Mutations in a minibinder against a DotI/IcmL family protein

The target was a DotI/IcmL family type IV secretion protein from Enterobacteriaceae.

Target sequence: TFGSMTLSEAFNLDFVHYRKQITTLAPRFSEAGFAGYVNALQASNILDTIKKEKFNLTTTIGAGTLVNQGQMENGIWFWKFQYPVRMRLVGQTSTRPEQAFIFEITVRRVDPRIKPGGMEISQMVSRNAASGT

Starting binder sequence: MSEEERNKALRKAIRALYRIKEILKDEGEVSSAVVKMIIRILEKVKDEEELKKLFKMLVTVLFGDNEEVEEILKEFN

A model of the two together, with the target as the first chain:
């Protein structure tokens, strides 16, 4: 649930508060994970549409699939999940077509004294679901 | 050689980030933790041009609603 909840918050962005929404999520990620998240938002022109055209990003996260798990060489446990994700930009007078993606995220344990919850996303990559079939 | 230019870009980015934090302090939206995370991200980048691009992307995404921040971005090039 950590992964799907974080994805849901990460890709349900309101055009008024998206900057605060994104910065509030930063502690949910490692450095590499956060860079991947920001890159995903930027690469698809999502942020320009939200900022300049006052669209809200709405997203549905499907059931996740555990595709790998293990311990890193330093003993830290990790899990790798794939989630089907459907995104739609909703404006005041128009709505863009829904797009489908597959997000692959890596979740790893972190000392809960450093990060409440004891977990972080260390990798986030995505691809179009239509091209993946 | 290129390491020295990359180090200059990093120092410039760090100064810019603290200016941005000061600009936005009254909006209550920039924490020291986020600034430090951005710095740690940039510290891992070895290439000057990649560092500049990543800095501009992160600032645009996280802080890009403010005219003073927009000016800092323009000056950074």
């Amino acid at each position: 649930t950590f992964g799907s909840m974080t994805l849901s918050e990460a890709f349900n962005l309101d055009f008024v508060h998206y900057r605060k929404q994104i910065t509030t999520l930063a502690p949910r990620f490692s450095e590499a994970g956060f860079a991947g998240y920001v890159n995903a938002l930027q690469a698809s022109n999502i942020l320009d549409t939200i900022k300049k055209e006052k669209f809200n990003l709405t997203t549905t996260i499907g059931a996740g699939t555990l595709v790998n798990q293990g311990q890193m060489e330093n003993g830290i446990w990790f899990w790798k999940f794939q989630y089907p994700v459907r995104m739609r930009l909703v404006g005041q007078t128009s709505t863009r077509p829904e797009q489908a993606f597959i997000f692959e995220i890596t979740v790893r344990r972190v000392d809960p004294r450093i990060k409440p919850g004891g977990m972080e996303i260390s990798q986030m990559v995505s691809r179009n679901a239509a091209s993946g079939t | 050689m290129s390491e020295e230019e990359r180090n200059k870009a990093l120092r410039k980015a760090i100064r810019a980030l603290y200016r941005i934090k000061e600009i936005l302090k009254d909006e209550g939206e920039v924490s020291s933790a986020v600034v430090k995370m951005i710095i740690r991200i940039l510290e891992k980048v070895k290439d000057e041009e990649e560092l500049k691009k990543l800095f501009k992307m992160l600032v645009t995404v996280l802080f890009g609603d403010n005219e003073e921040v927009e000016e800092i971005l323009k000056e950074f090039n």

All structures and changes in binding described here were computed, and none was confirmed by measurement.

1. E70S in the binder was predicted to be neutral, so the starting design was retained. Position 70 lay in binder helix 4, where neither glutamate nor serine kept steady contact with the target. Removing the charge probably left the interface with little to gain or lose.

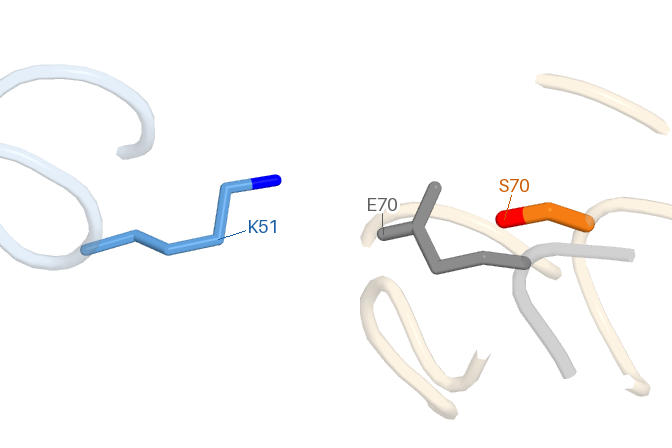
E70S is shown with target K51, with the old side chain in gray, the new one in orange and the target residue in blue. Only one of the repeated predictions is pictured each time, with dashes for its possible hydrogen bonds; the text goes by what most predictions agree on, which may be fewer bonds.

2. L58F was expected to enhance affinity, and this mutant became the best design so far. In binder helix 3, leucine had rested against target V38, whereas phenylalanine reached target F34 and A35 as well. The larger ring probably covered this hydrophobic helical surface more fully. Binder V61 also gained contact with target Q42, and the backbone of binder G64 formed a hydrogen bond to target R19.

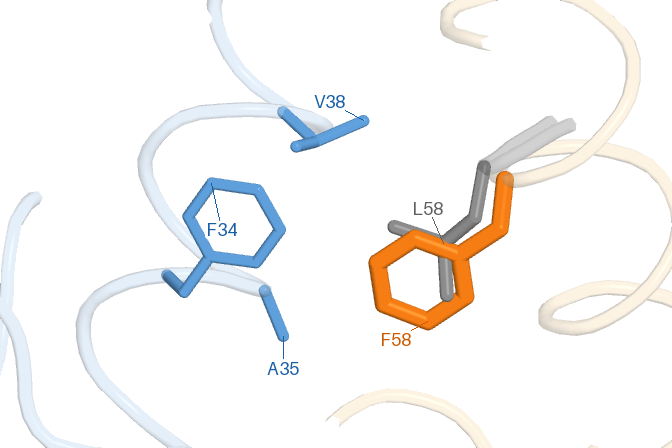
L58F is shown with target F34, A35 and V38.

3. E29Q/M57F lowered predicted affinity and was dropped. Binder loop residue 29 traded a glancing contact with target K20 for an equally faint one with T23. In helix 3, binder M57 had lain across target V38, N39 and Q42, while phenylalanine exchanged N39 for L47. A flexible methionine may have followed this partly polar surface better, although the loss of charge at position 29 could also have mattered.

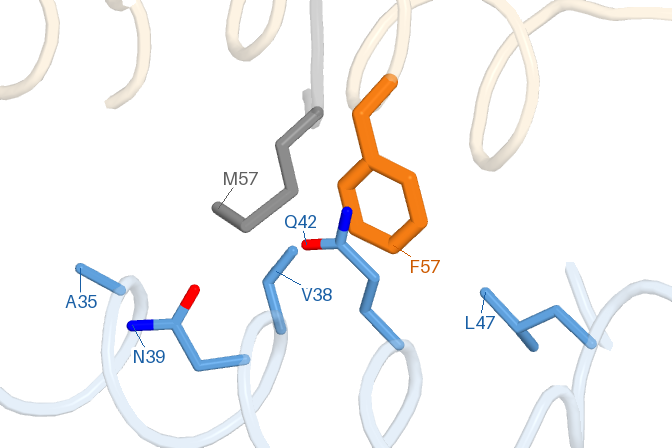
M57F is shown with target A35, V38, N39, Q42 and L47.

4. For I41Q/T60Y/L62I, the predicted effect was negative, and the mutant was discarded. Residue 41 in binder helix 2 shifted from target E31 to A35. In helix 3, binder T60 had only grazed target Q42, whereas tyrosine hydrogen-bonded to target D48 and leaned against K51. Binder residue 62 kept target F34 but lost I22 and its backbone hydrogen bond to R19, and binder V34 lost target T23. The tyrosine's new contacts apparently did not offset the other changes.

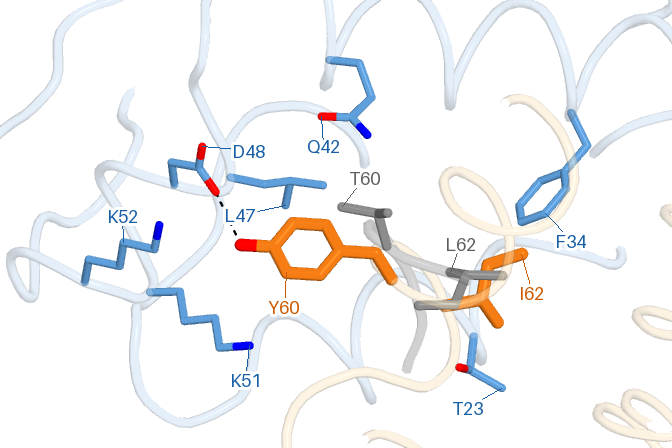
T60Y and L62I are shown with target residues including T23, F34, Q42, D48 and K51.

5. M57Y/F63Q left predicted affinity about the same and was not carried forward. Tyrosine met target V38, N39 and Q42, as methionine had. Further along helix 3, binder F63 had brushed target R19, while glutamine made a backbone hydrogen bond to it and a hydrogen bond to target K51. Binder E29, I41 and T60 gained contacts, but binder F58, V61 and L62 lost target A35, Q42 and F34, respectively. The gains and losses may have cancelled.

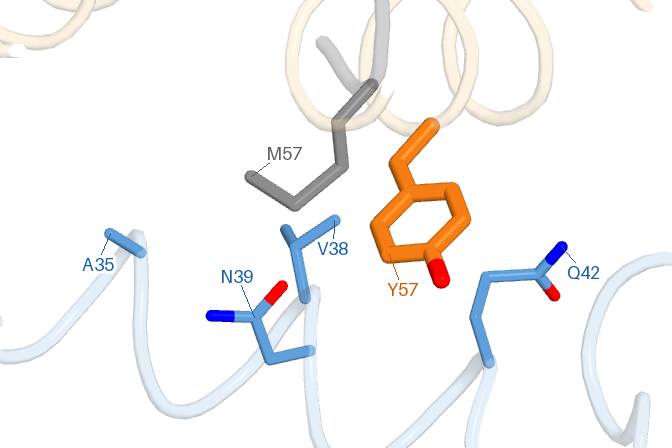
M57Y is shown with target A35, V38, N39 and Q42.

6. F58Y/L62R/D65P was predicted to be strongly deleterious and was rejected. The mutant could not be placed reliably on the target, so only the old contacts offered clues. Binder F58 and L62 had covered hydrophobic residues, including target F34, and binder loop residue D65 had formed a salt bridge with target R19. Adding a hydroxyl and a positive charge to that patch could have been costly, as could replacing the aspartate with a rigid, uncharged proline.

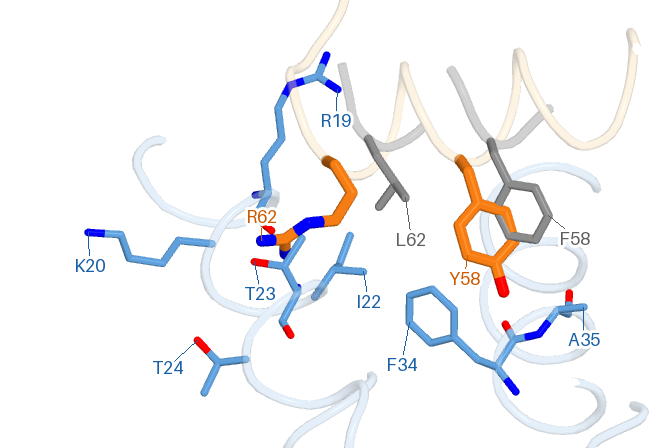
L62R and F58Y are shown with the mutant laid onto the earlier design's pose, beside target residues including R19, I22, F34 and A35.

7. K44N was predicted to be harmless, but offered no advantage and was not kept. The lysine in binder helix 2 had formed a salt bridge with target E31, and the shorter asparagine made no lasting contact. That bridge therefore seemed dispensable, perhaps because binder R40 could also pair with target E31.

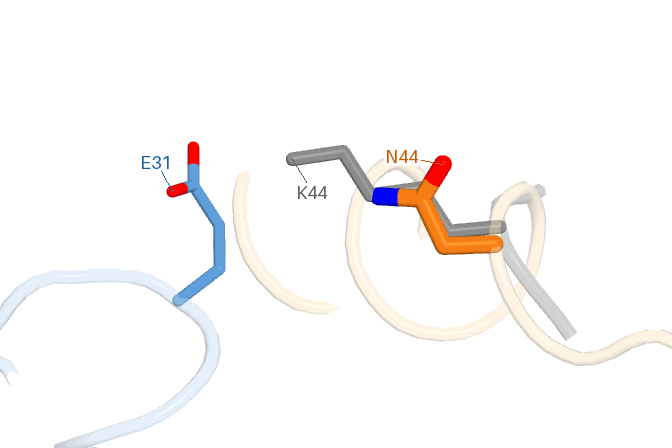
K44N is shown with target E31.

8. With E29D/M37F/L62F, predicted affinity was far lower, and the best design so far was unchanged. No reliable binding arrangement emerged. Previously, binder E29 had only skimmed target K20, but binder M37 in helix 2 had contacted target E31 and F34, and binder L62 had met target I22 and F34. Bulky rings at both positions may have crowded target F34, though no individual mutation could be blamed.

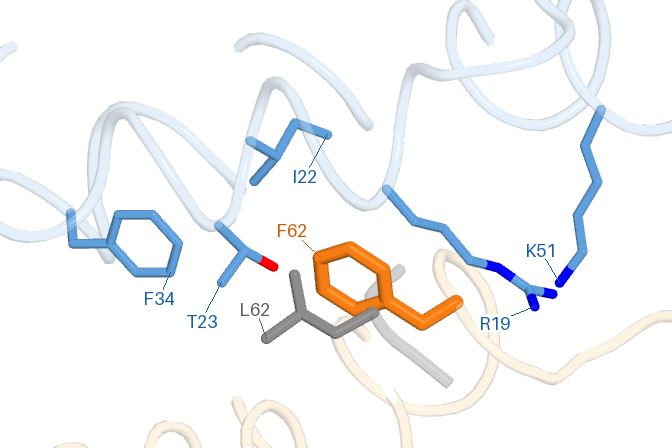
L62F is shown with target R19, I22, T23, F34 and K51.

9. F58L/G64N/D65E was expected to reduce affinity and was set aside. Restoring leucine at binder position 58 preserved contact with target F34 and V38 but gave up A35. In the binder loop, N64 lost glycine's backbone hydrogen bond to target R19, and E65 lost aspartate's salt bridge, only brushing target R19 and K51. Reduced hydrophobic coverage and a looser loop were both plausible causes.

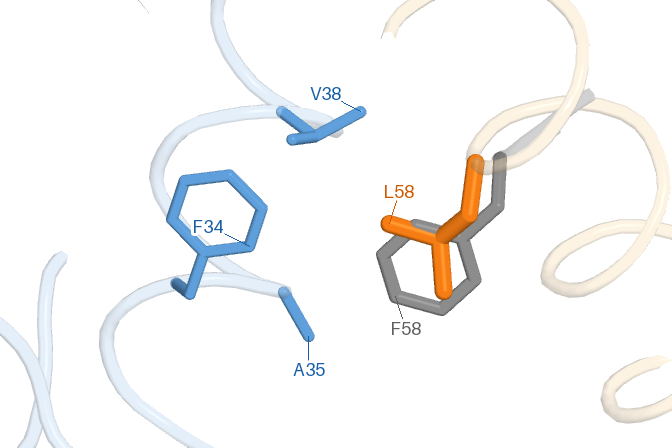
F58L is shown with target F34, A35 and V38.

10. K44Y/F58W/F63M had a strongly negative predicted effect and was not adopted. Its position on the target was too uncertain to assign new contacts. The mutations replaced the lysine paired with target E31, the ring covering target F34, A35 and V38, and a residue lightly touching target R19. Tryptophan may have been too large for binder position 58, but it was not tested alone.

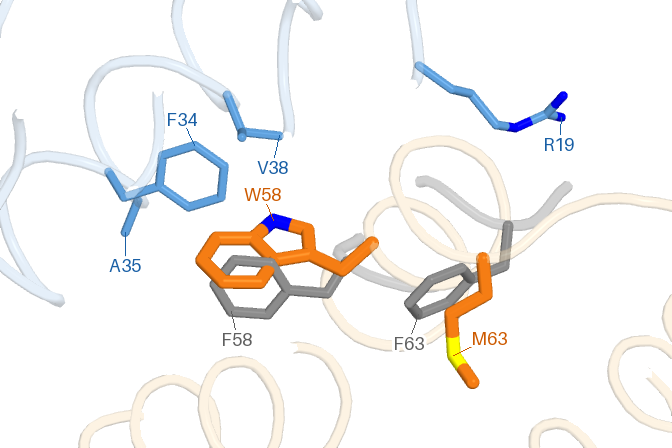
F58W and F63M are shown with target R19, F34, A35 and V38.

11. K44I/L62F/D65E was predicted to be harmful and was dropped. Binder I44 could not form the salt bridge and merely grazed target E31 and A32. Binder F62 still met target I22 and F34 but lost the backbone hydrogen bond to R19, while binder E65 preserved the salt bridge to that arginine. Binder V61 also lost target Q42. Because K44N had been neutral, a disturbance around the end of helix 3 seemed a likelier cause than the missing lysine.

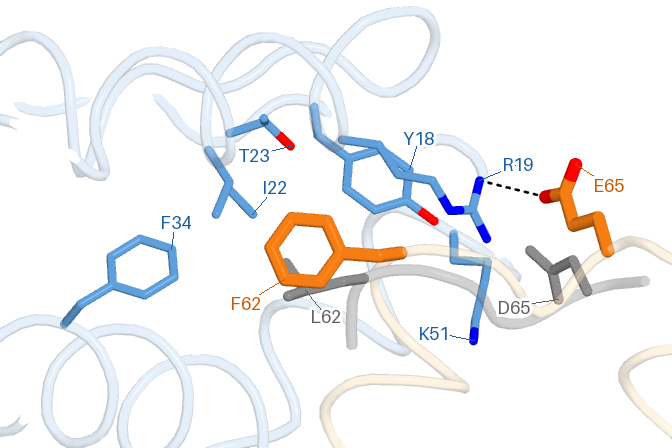
L62F and D65E are shown with target residues including R19, I22, F34 and K51.

12. K44R made essentially no difference to predicted affinity, so lysine stayed. Arginine maintained the salt bridge with target E31, and binder T60 gained a backbone hydrogen bond to target R19. Together with K44N, this suggested that binder position 44 tolerated polar side chains with or without a positive charge.

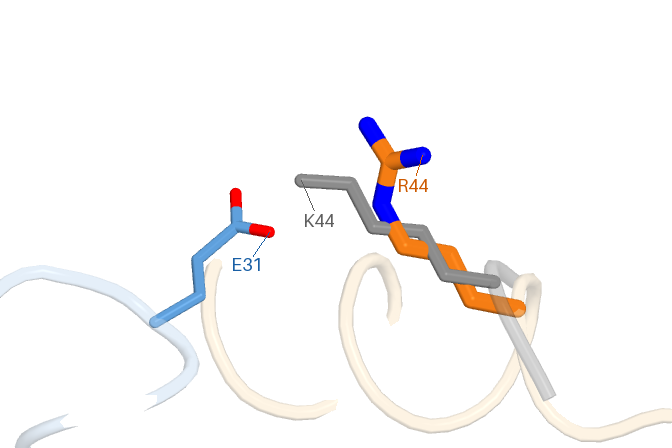
K44R is shown with target E31.

13. For V34L/M37L/L54M, predicted affinity was higher, and all three mutations joined L58F in the best design so far. In binder helix 2, residue 34 moved from target T23 to F34, while L37 kept methionine's contacts with target E31 and F34. In helix 3, binder M54 lightly touched target A35, where leucine had made no steady contact. Binder V61 gained target L41 and binder F63 settled against target R19, although binder G64 lost its hydrogen bond. Closer hydrophobic packing around target F34 was a plausible explanation, but the mutations' contributions were not separated.

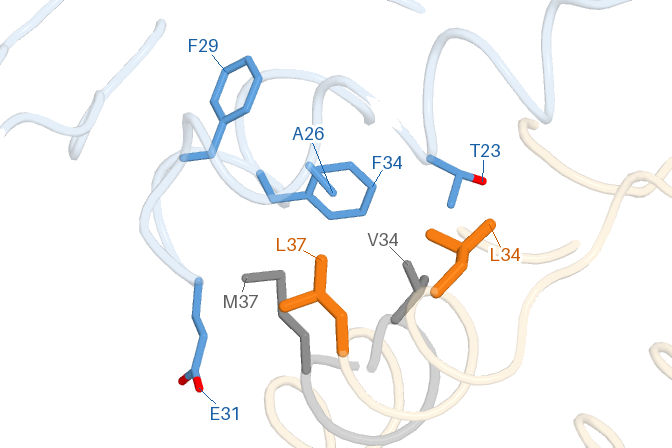
M37L and V34L are shown with target T23, A26, F29, E31 and F34.

14. E29D/F58H/F63L was expected to reduce affinity sharply and was rejected. Binder D29 gained a salt bridge with target R19 but lost glutamate's hydrogen bond to the backbone of target K20. Binder H58 kept target F34 and V38 but lost A35, binder L63 had only faint contact with target R19, and binder V61 lost target L41. The smaller, more polar histidine probably suited the hydrophobic patch poorly, and losing the ring at position 63 may have added to the cost.

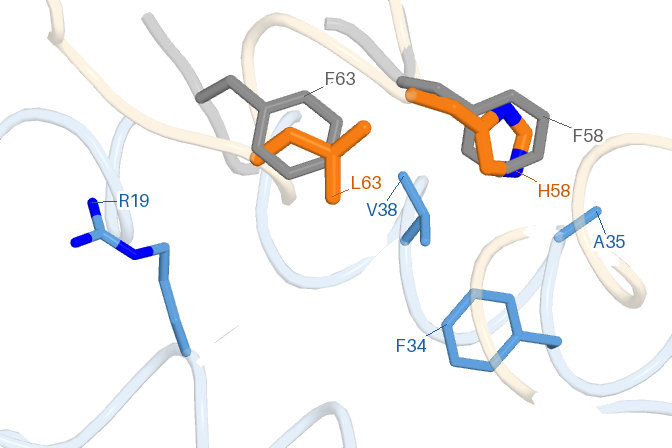
F58H and F63L are shown with target R19, F34, A35 and V38.

15. M1S/L62I was predicted to be beneficial, and both mutations were carried forward. Binder residue 1, at the N terminus, had no steady target contact in either form. Binder I62 retained the backbone hydrogen bond to target R19 and shifted its packing from target I22 to F34, while binder L34 gained target T23. The contacts made L62I the likelier contributor, without isolating it. The same mutation had appeared in mutant 4, whose predicted affinity fell, so either its partners there outweighed it or its effect depended on the surrounding residues.

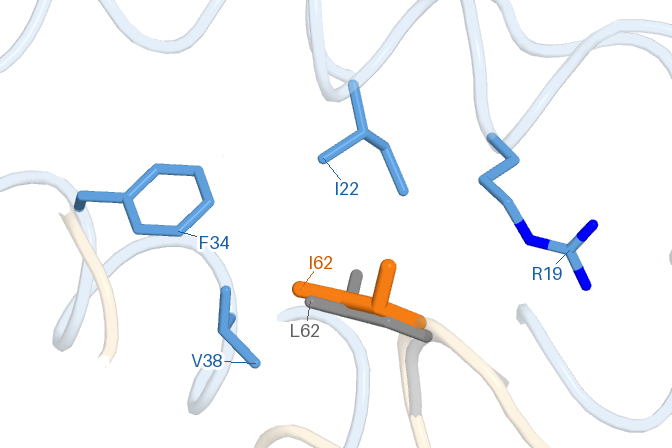
L62I is shown with target R19, I22, F34 and V38.

16. L24Q/L37F/D65F gave much lower predicted affinity and was discarded. Residue 24 in binder helix 1 only skimmed target R19 before and after. Binder F37 added target A26 to its contacts with E31 and F34, and binder K44 gained packing against target E31. Meanwhile, binder residue 65 moved from target K51 to K52, and binder F63 lost target R19. These changes did not readily explain so large a drop. Crowding at position 37 or removal of a negative charge near the target's basic residues may have contributed.

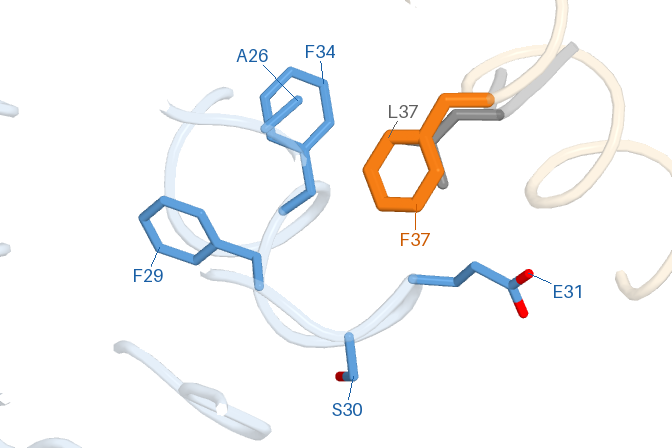
L37F is shown with target A26, F29, S30, E31 and F34.

The best design overall was mutant 15, which carried M1S/V34L/M37L/L54M/L58F/L62I. Its predicted affinity was far higher than that of the starting design, and its interface was modelled with confidence.

Final binder sequence: SSEEERNKALRKAIRALYRIKEILKDEGEVSSALVKLIIRILEKVKDEEELKKMFKMFVTVIFGDNEEVEEILKEFN

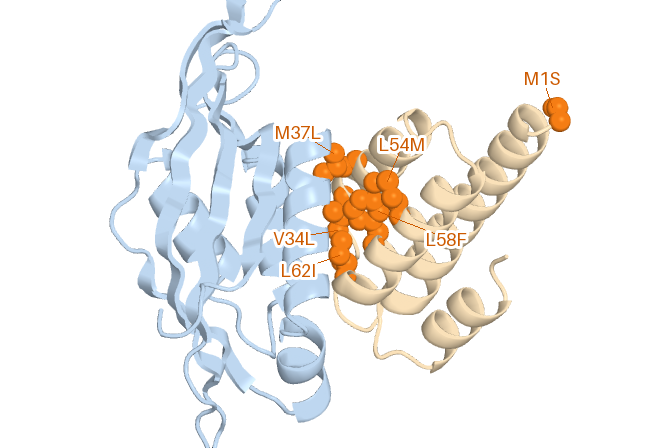
The whole final complex is shown with the target in pale blue, the binder in pale orange and the side chains that differ from the start as orange spheres.

The predictions favored hydrophobic coverage of target F34, A35 and V38 by binder helices 2 and 3. Phenylalanine at binder position 58 had the clearest support, since it raised predicted affinity on its own. Around it, the favored design placed aliphatic L34, L37, I41 and I62 against target F34, flexible M57 across target V38, N39 and Q42, and compact V61 against target V38, L41, Q42 and L47.

At the polar edges, binder R40 and K44 paired with target E31, although the charge at position 44 appeared optional. Target R19 met binder F63 and the backbone of I62, while target K51 met binder D65 and the backbones of T60 and V61. The predictions favored keeping G64 and D65 in the binder loop and avoiding phenylalanine at 37 or 62, arginine at 62, and histidine, tyrosine or tryptophan at 58, with the caveat that each of those changes was tried only alongside other mutations.